Researcher: The target is a ubiquinol-cytochrome c chaperone domain-containing protein from unclassified Pelagibacteraceae: MNKIYLNIYNNLIKLTRNKNLYNNNHQDTFYDRMIIFFFHLSFLLKTFKNIESKDDLQKFFDFCIKQLELSIREIGYGDATINKKMKDYINILFSIIDKLDKWELINDIEKKKILSKYINEDKDPEKYLIYFEKYSNFLAKNTFKNLSKDILSL

The starting binder is a nanobody of 126 residues: QVQLQESGGGLVAAGGSLRLSCAASGNTLFINGMGWYRQAPGKERELVASISGSGSTNYADSVKGRFTISRDNAKNTVYLAMASLKPEDTAVYYCAANRGGDTDVDYRYESDYNYWGQGTQVTVSS

Backbone model:
């Protein structure tokens, strides 16, 4: 189970490193990559929340949060700062999860507003809408377990 | 969003009992630890009891043996059974939830709870 979670997590990280998801004129920051990862995770959780057991989704979620904490520690922050950042970042993640909950029921204007709220992009969020619609369709065609395979090519 | 709604407060004589309920509604995915805090007039809010997603409990010393926290995960509801009530138990009781944390942790710090109810008054007459 942890091997499956690790493989899915690594595949999400690979998707998050697609340079087309970032502003070409700026260096990608940890925060920028984290937000893009949060969108990938949120669409995955939304897709599988009524398919997978609550316990299994909780374990995968906990695994991902642990990896986020380890990544922040690698930057070199002290324990107090890590705890504060983790609380802030988890709140951001749940804000995204909640806004995506009814994604299929809202129009493209509202979808773009959600993307623009979190993604640090000065331009029209159209490229993110196109990308995440593709990603969401890919998720709908797969099982949760299949996301652990080296077939996460969009 | 998660909304928490307390119920079951009221006026009760010393030595009496009350049962508080707190129902979580909205997008309740990943609600884990839940707890009860209380605040008497002019005092700081204090932990009364906490319960993890897996059922592990913790109690303030002042309520041990008199109060029991429990939960129904299917209903996303936490309960506080209060017995042998004393006038010093008079307070507004707040329900709190941790969302996104570890299911095995009974969170004990106020800052660990990211969702709070509006509170319910418990008044214990002497």
């Amino acid at each position: 189970m942890n091997k499956i979670y690790l493989n899915i997590y690594n595949n999400l990280i690979k998707l998050t490193r697609n340079k087309n998801l970032y502003n070409n004129n700026h260096q990608d920051t940890f925060y920028d990559r984290m937000i893009i990862f949060f969108f990938h995770l949120s669409f995955l959780l939304k897709t599988f929340k009524n398919i997978e057991s609550k316990d299994d989704l909780q374990k995968f979620f906990d695994f991902c949060i642990k990896q986020l904490e380890l990544s922040i520690r690698e930057i070199g922050y002290g324990d107090a700062t890590i705890n504060k950042k983790m609380k802030d970042y988890i709140n951001i993640l749940f804000s995204i999860i909640d806004k995506l909950d009814k994604w299929e029921l809202i129009n493209d204007i509202e979808k773009k507003k959600i993307l623009s709220k979190y993604i640090n992009e000065d331009k029209d969020p159209e490229k993110y809408l196109i990308y995440f619609e593709k990603y969401s369709n890919f998720l709908a065609k797969n099982t949760f377990k299949n996301l652990s395979k080296d077939i996460l090519s969009l | 969003q998660v909304q928490l709604q307390e119920s079951g407060g009221g006026l009760v004589a010393a030595g009496g009992s009350l049962r508080l309920s707190c129902a979580a509604s909205g997008n309740t995915l990943f609600i884990n630890g839940m707890g009860w805090y209380r605040q008497a007039p002019g005092k700081e809010r204090e932990l009364v009891a906490s319960i993890s997603g897996s059922g592990s409990t913790n109690y303030a010393d002042s309520v041990k043996g008199r109060f029991t926290i429990s939960r129904d995960n299917a209903k996303n509801t936490v309960y506080l059974a209060m017995a042998s009530l004393k006038p010093e138990d008079t307070a507004v009781y707040y329900c709190a939830a941790n969302r996104g944390g570890d299911t095995d942790v009974d969170y004990r710090y106020e800052s660990d709870y990211n969702y709070w109810g509006q509170g319910t008054q418990v008044t214990v007459s002497s």

Where do they meet?

Modeller: On a helical surface of the target, where L45, L57, F61 and F94 form a hydrophobic patch, with polar Q58 and acidic D62 and D98 nearby. All structures and outcomes here come from computation, and none is measured. Numbering runs sequentially along each chain, without an antibody scheme.

In the binder's CDR1 loop, F30 rests on that patch and on Q58, while N27 hydrogen-bonds to the target's D98. In CDR3, R99 lies against the target's F94 and forms a salt bridge with D98. The binder's D102 sits near the like-charged D62, its T103 leans on Q58, and its S111 and D112 engage the target's K87 through a hydrogen bond and a salt bridge.

Researcher: What happens with F30->Y in the binder?

Modeller: The mutant is less likely to bind than the starting design, by the model. Phenylalanine sits against the target's L45, L57, Q58, F61 and F94, whereas tyrosine leaves the binder's placement uncertain. Its hydroxyl may be costly to bury among mostly nonpolar side chains. The starting design remains the running best.

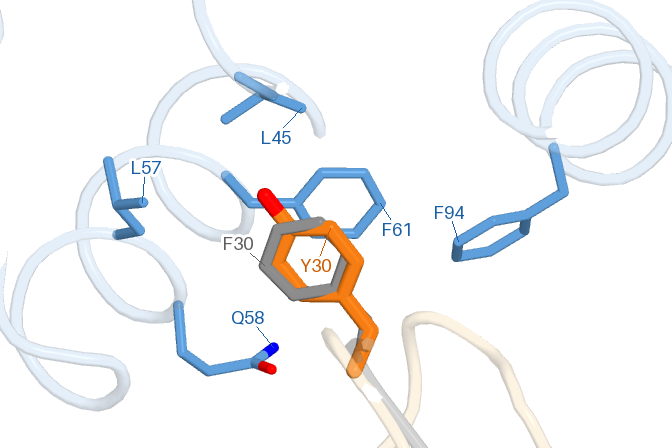
F30->Y beside the target's L45, L57, Q58, F61 and F94, with the old side chain gray, the new one orange and target residues blue. Only one of the repeated predictions is pictured each time, with dashes for its possible hydrogen bonds; the text goes by what most predictions agree on, which may be fewer bonds.

Researcher: And N32->Q, also in CDR1?

Modeller: The calculation disfavors it, so N32 stays. Asparagine only grazes the target's Q58, and glutamine yields no reliable pose. The amide is the same but reaches one methylene farther, which suggests that room is limited here.

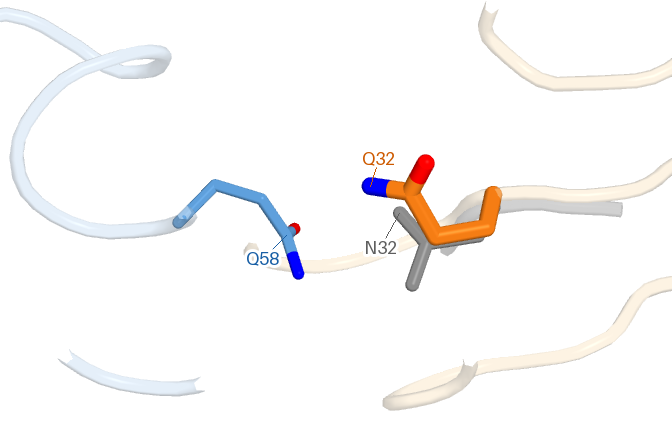
N32->Q with the target's Q58.

Researcher: What does G53->S do in CDR2?

Modeller: The modelled interface improves, and this mutant becomes the running best. Neither glycine nor serine holds a steady contact with the target, but contacts appear elsewhere. The binder's L29 meets the target's K49, and the backbones of its Q1 and G100 hydrogen-bond to D98 and Q58, respectively. Serine is less flexible than glycine, so it may help indirectly by steadying the loops.

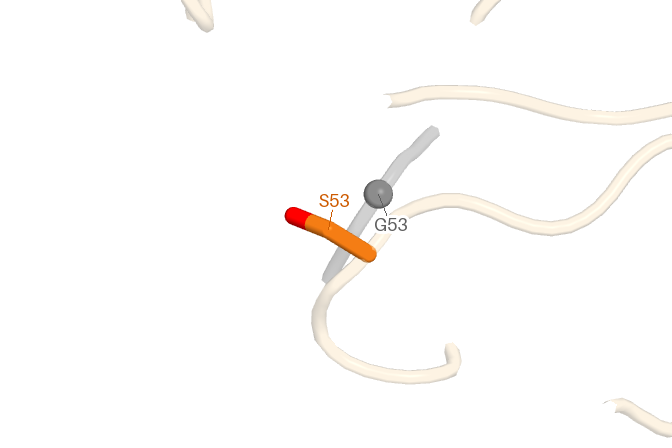
G53->S, with no target residue near enough to draw.

Researcher: How does F30->H fare on that background?

Modeller: It is expected to be a much weaker binder and is dropped. Where phenylalanine covers the target's hydrophobic patch, histidine gives no dependable arrangement. Its ring is smaller and more polar, probably a poor match for leucines and phenylalanines.

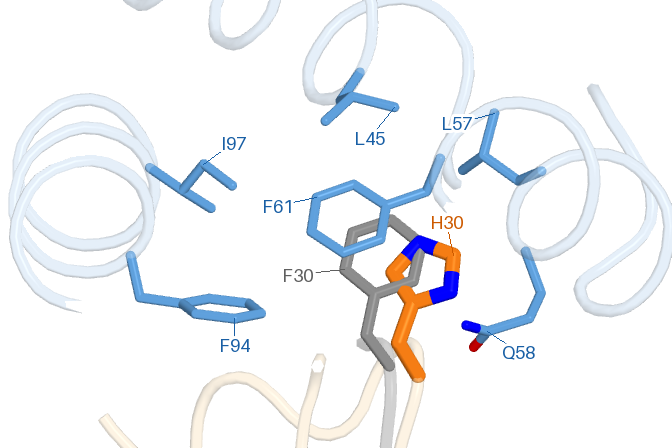
F30->H laid onto the earlier design's pose, with the target's L45, L57, Q58, F61, F94 and I97.

Researcher: What about G100->H in CDR3?

Modeller: That change is expected to reduce affinity sharply, so G100 stays. Glycine hydrogen-bonds through its backbone to the target's Q58, and with histidine the binder cannot be placed with confidence. A backbone that close to the target may leave little space for a ring.

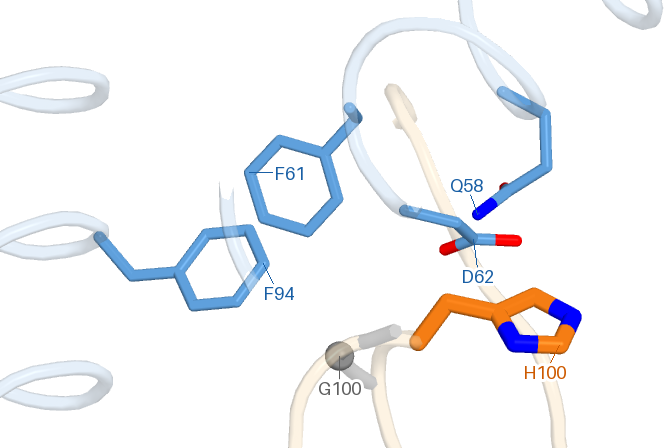
G100->H with the target's Q58, F61, D62 and F94.

Researcher: And G100->L?

Modeller: It is strongly disfavored by the calculation and is set aside. The pose with glycine's bond to the target's Q58 again gives way to an uncertain one. Since polar and nonpolar replacements both fare badly, I infer that the position needs glycine's small size or its unusual backbone angles.

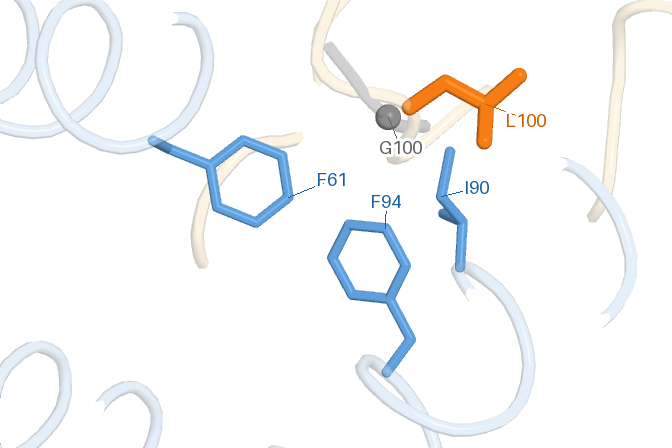
G100->L with the target's F61, I90 and F94.

Researcher: Farther along CDR3, what comes of D104->N?

Modeller: This mutant is more likely to bind, by the model, and N104 joins S53 in the running best. Neither aspartate nor asparagine touches the target consistently, and the binder's L29 loses its contact with the target's K49, so the contacts do not explain the gain. Removing a negative charge might suit a site that carries D62 and D98.

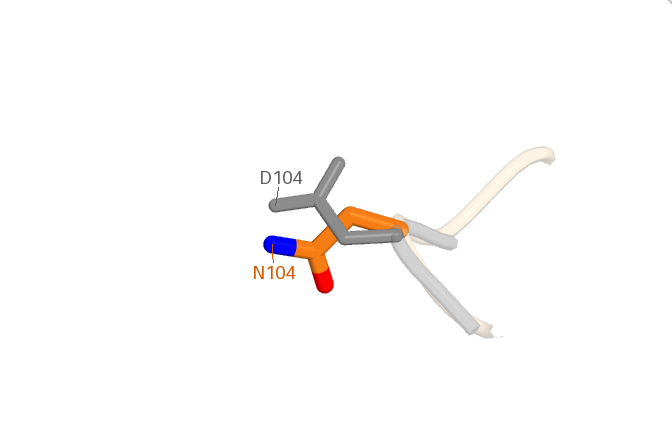
D104->N, with no target residue within drawing range.

Researcher: What does D102->A do in the same loop?

Modeller: Predicted affinity is about the same, and the running best keeps D102. In this design aspartate lies against the target's Q58 and hydrogen-bonds through its backbone to D62. Alanine does both as well, so the carboxylate seems dispensable, and removing an acid does not help everywhere in this loop.

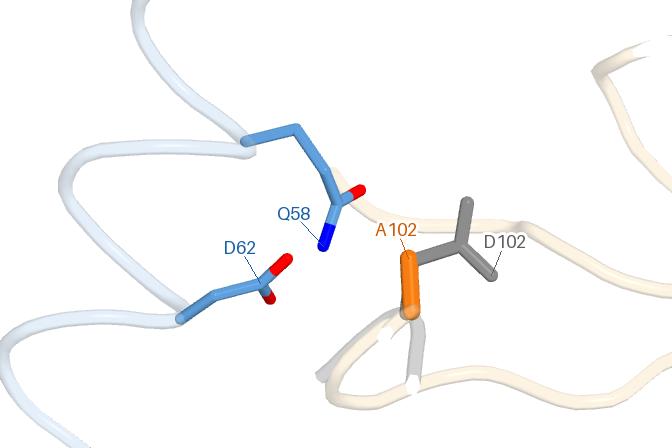
D102->A with the target's Q58 and D62.

Researcher: Back in CDR1, how about N32->Y?

Modeller: The modelled interface deteriorates badly, and N32 is retained. Asparagine's light touch on the target's Q58 is replaced by a pose too uncertain to interpret. Glutamine and tyrosine are both larger than asparagine, and the bulkier one fares worse, which is consistent with crowding.

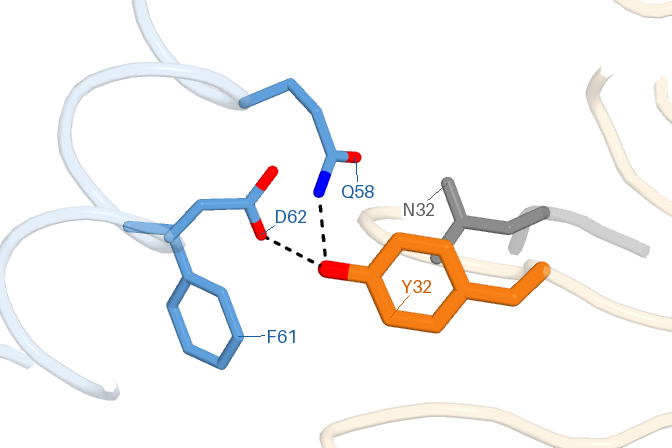
N32->Y with the target's Q58, F61 and D62.

Researcher: What does F30->Y give now that S53 and N104 are present?

Modeller: It is expected to be a weaker binder than the running best, so F30 stays. This time tyrosine has a defined seat against the same target residues as phenylalanine, L45, L57, Q58, F61 and F94, and the binder's L29 gains contacts with K49 and K54. The contacts alone do not account for the loss, but a penalty for burying the hydroxyl would fit both backgrounds.

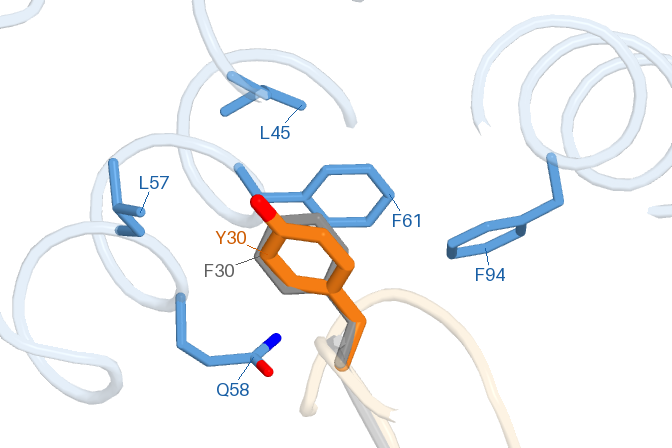
F30->Y with the target's L45, L57, Q58, F61 and F94.

Researcher: What is the effect of G101->P in CDR3?

Modeller: The change is expected to enhance affinity and is carried into the running best. Glycine only brushes the target's Q58, F61 and D62, while proline settles against D62, I65 and I90. The binder's L29 also regains the target's K49. Proline's ring offers nonpolar surface to the isoleucines, a plausible source of the gain, and it may stiffen the loop too.

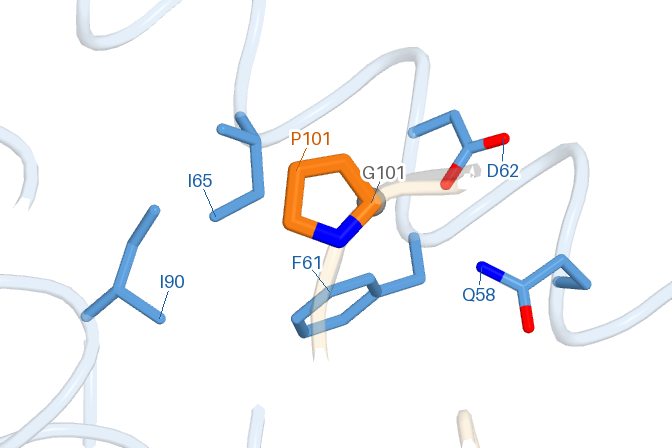
G101->P with the target's Q58, F61, D62, I65 and I90.

Researcher: And F30->I?

Modeller: By the model, that mutant is far less likely to bind, and it is discarded. Isoleucine keeps the target's Q58, F61 and F94 but loses L45 and L57. The binder's L29 picks up L45, and its N27 hydrogen-bonds to D98 and the backbone of I97, without making up the difference. Hydrophobicity alone seems insufficient, as a short, branched side chain cannot span the patch like a flat ring.

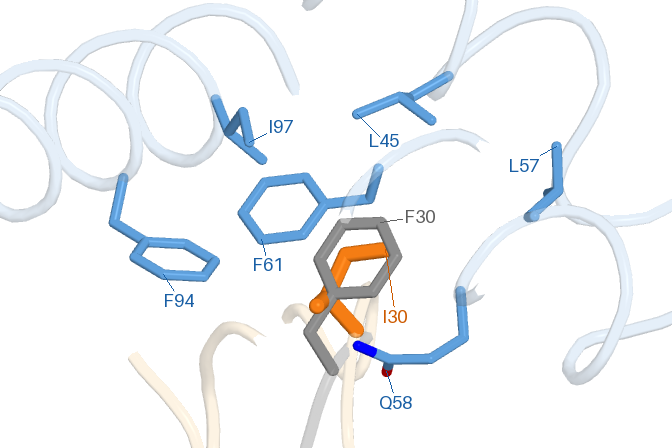
F30->I with the target's L45, L57, Q58, F61, F94 and I97.

Researcher: How does R99->Y in CDR3 turn out?

Modeller: The calculation disfavors it heavily, so R99 remains. Arginine both rests on the target's F94 and pairs with the charge of D98, whereas the tyrosine mutant has no trustworthy pose. Tyrosine could in principle lie against a phenylalanine, but it cannot supply the salt bridge, which may be the main loss.

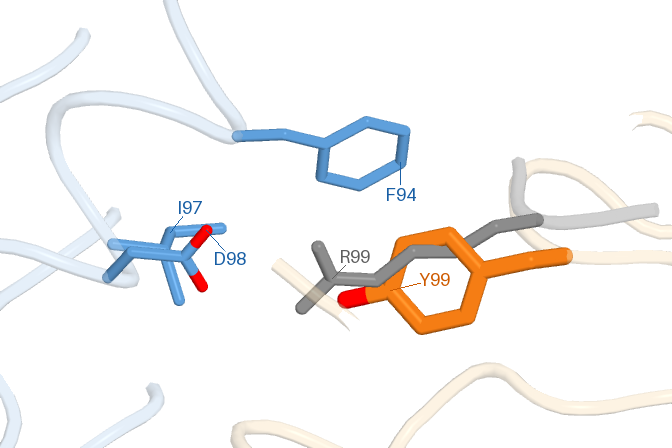
R99->Y with the target's F94, I97 and D98.

Researcher: What about P101->T?

Modeller: It is about as likely to bind, by the model, and the running best keeps proline. Threonine holds on to the target's D62 and I65 and trades I90 for F61. That suggests proline's rigid ring is not essential, and that another compact side chain can fill the space.

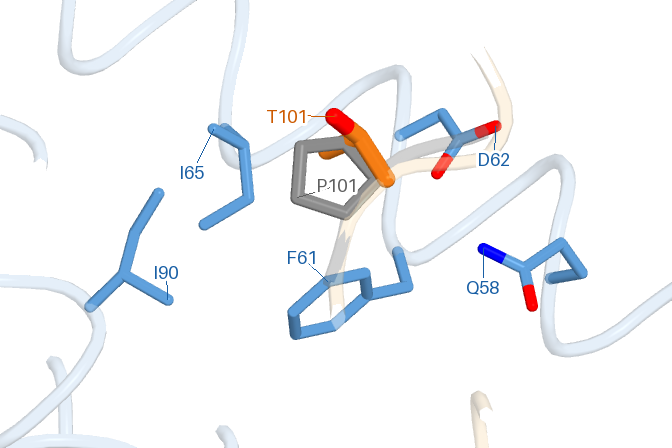
P101->T with the target's Q58, F61, D62, I65 and I90.

Researcher: What happens with F30->W?

Modeller: Affinity is expected to fall steeply, and the change is not kept. Tryptophan retains the target's L45, Q58, F61 and F94 and reaches I97, but loses L57. The binder also gains a hydrogen bond from N27 to the target's D98 and a contact from L29 to K54. The larger ring probably fits the patch less well, despite these additions.

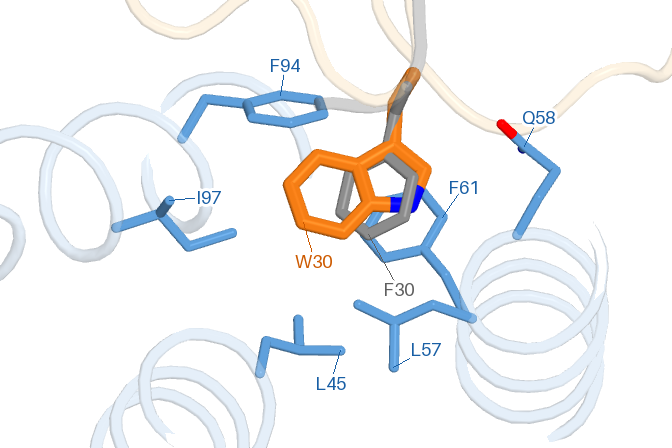
F30->W with the target's L45, L57, Q58, F61, F94 and I97.

Researcher: And S53->V in CDR2?

Modeller: The modelled interface is essentially as good as before, and S53 stays. Neither residue makes a lasting contact with the target. Since valine serves about equally well, serine's advantage over glycine probably comes from having a side chain, with little owed to the hydroxyl.

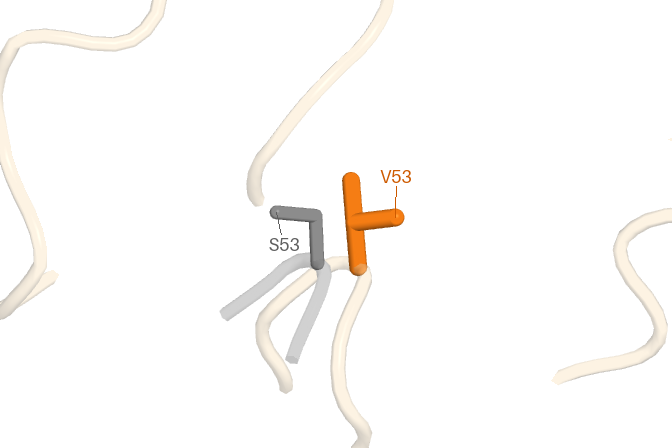
S53->V, with no target residue close enough to show.

Researcher: What does F30->Q do?

Modeller: It gives a mutant expected to be a far weaker binder, so the running best is unchanged. Phenylalanine's seat on the target's leucines and aromatic rings gives way to an unresolved pose. A flexible, polar amide is presumably a poor partner for that surface.

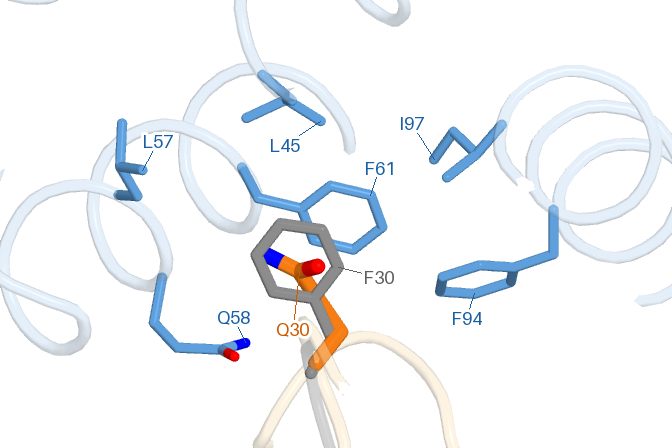
F30->Q with the target's L45, L57, Q58, F61, F94 and I97.

Researcher: How does P101->H fare?

Modeller: It is disfavored by the calculation, and P101 stays. Histidine keeps the target's D62 and I65 and exchanges I90 for F61. Threonine does the same at no cost, so that exchange does not explain the result. Histidine's greater bulk may be harder to accommodate.

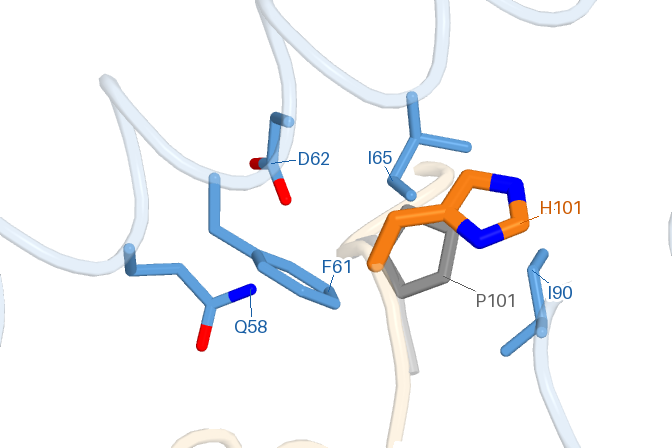
P101->H with the target's Q58, F61, D62, I65 and I90.

Researcher: Which design is best overall?

Modeller: The one carrying G53->S, D104->N and G101->P. It is expected to be a much stronger binder than the starting design, and its interface is predicted with confidence: QVQLQESGGGLVAAGGSLRLSCAASGNTLFINGMGWYRQAPGKERELVASISSSGSTNYADSVKGRFTISRDNAKNTVYLAMASLKPEDTAVYYCAANRGPDTNVDYRYESDYNYWGQGTQVTVSS

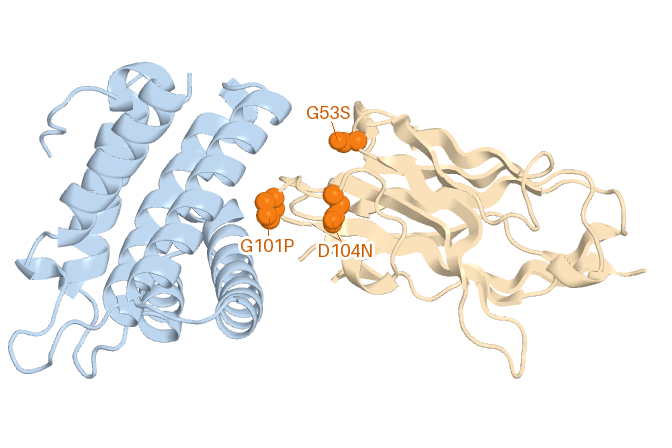
The whole final complex, with the target pale blue, the binder pale orange and the side chains that differ from the start as orange spheres.

Researcher: So what does this target want from a binder?

Modeller: The predictions favor an interface carried by the binder's F30 and its CDR3 stretch from 99 to 102. Phenylalanine at 30 spans the target's L45, L57, Q58, F61 and F94. Arginine at 99 combines packing against F94 with a salt bridge to D98, and glycine at 100 brings the backbone up to Q58. Position 101 suits a compact side chain, proline or threonine, against the target's D62 and I65. At 102, either aspartate or alanine supports the backbone bond to D62. Around this core, the binder's Q1, N27 and L29 meet the target's D98, D101 and K49, respectively.

Away from direct contact, the predictions favor serine or valine over glycine at binder position 53, and asparagine over aspartate at 104. They disfavor larger residues at 32, bulky replacements for G100, tyrosine at 99, histidine at 101, and exchanging F30 for a more polar, a branched or a larger side chain, even when that brings extra contacts elsewhere.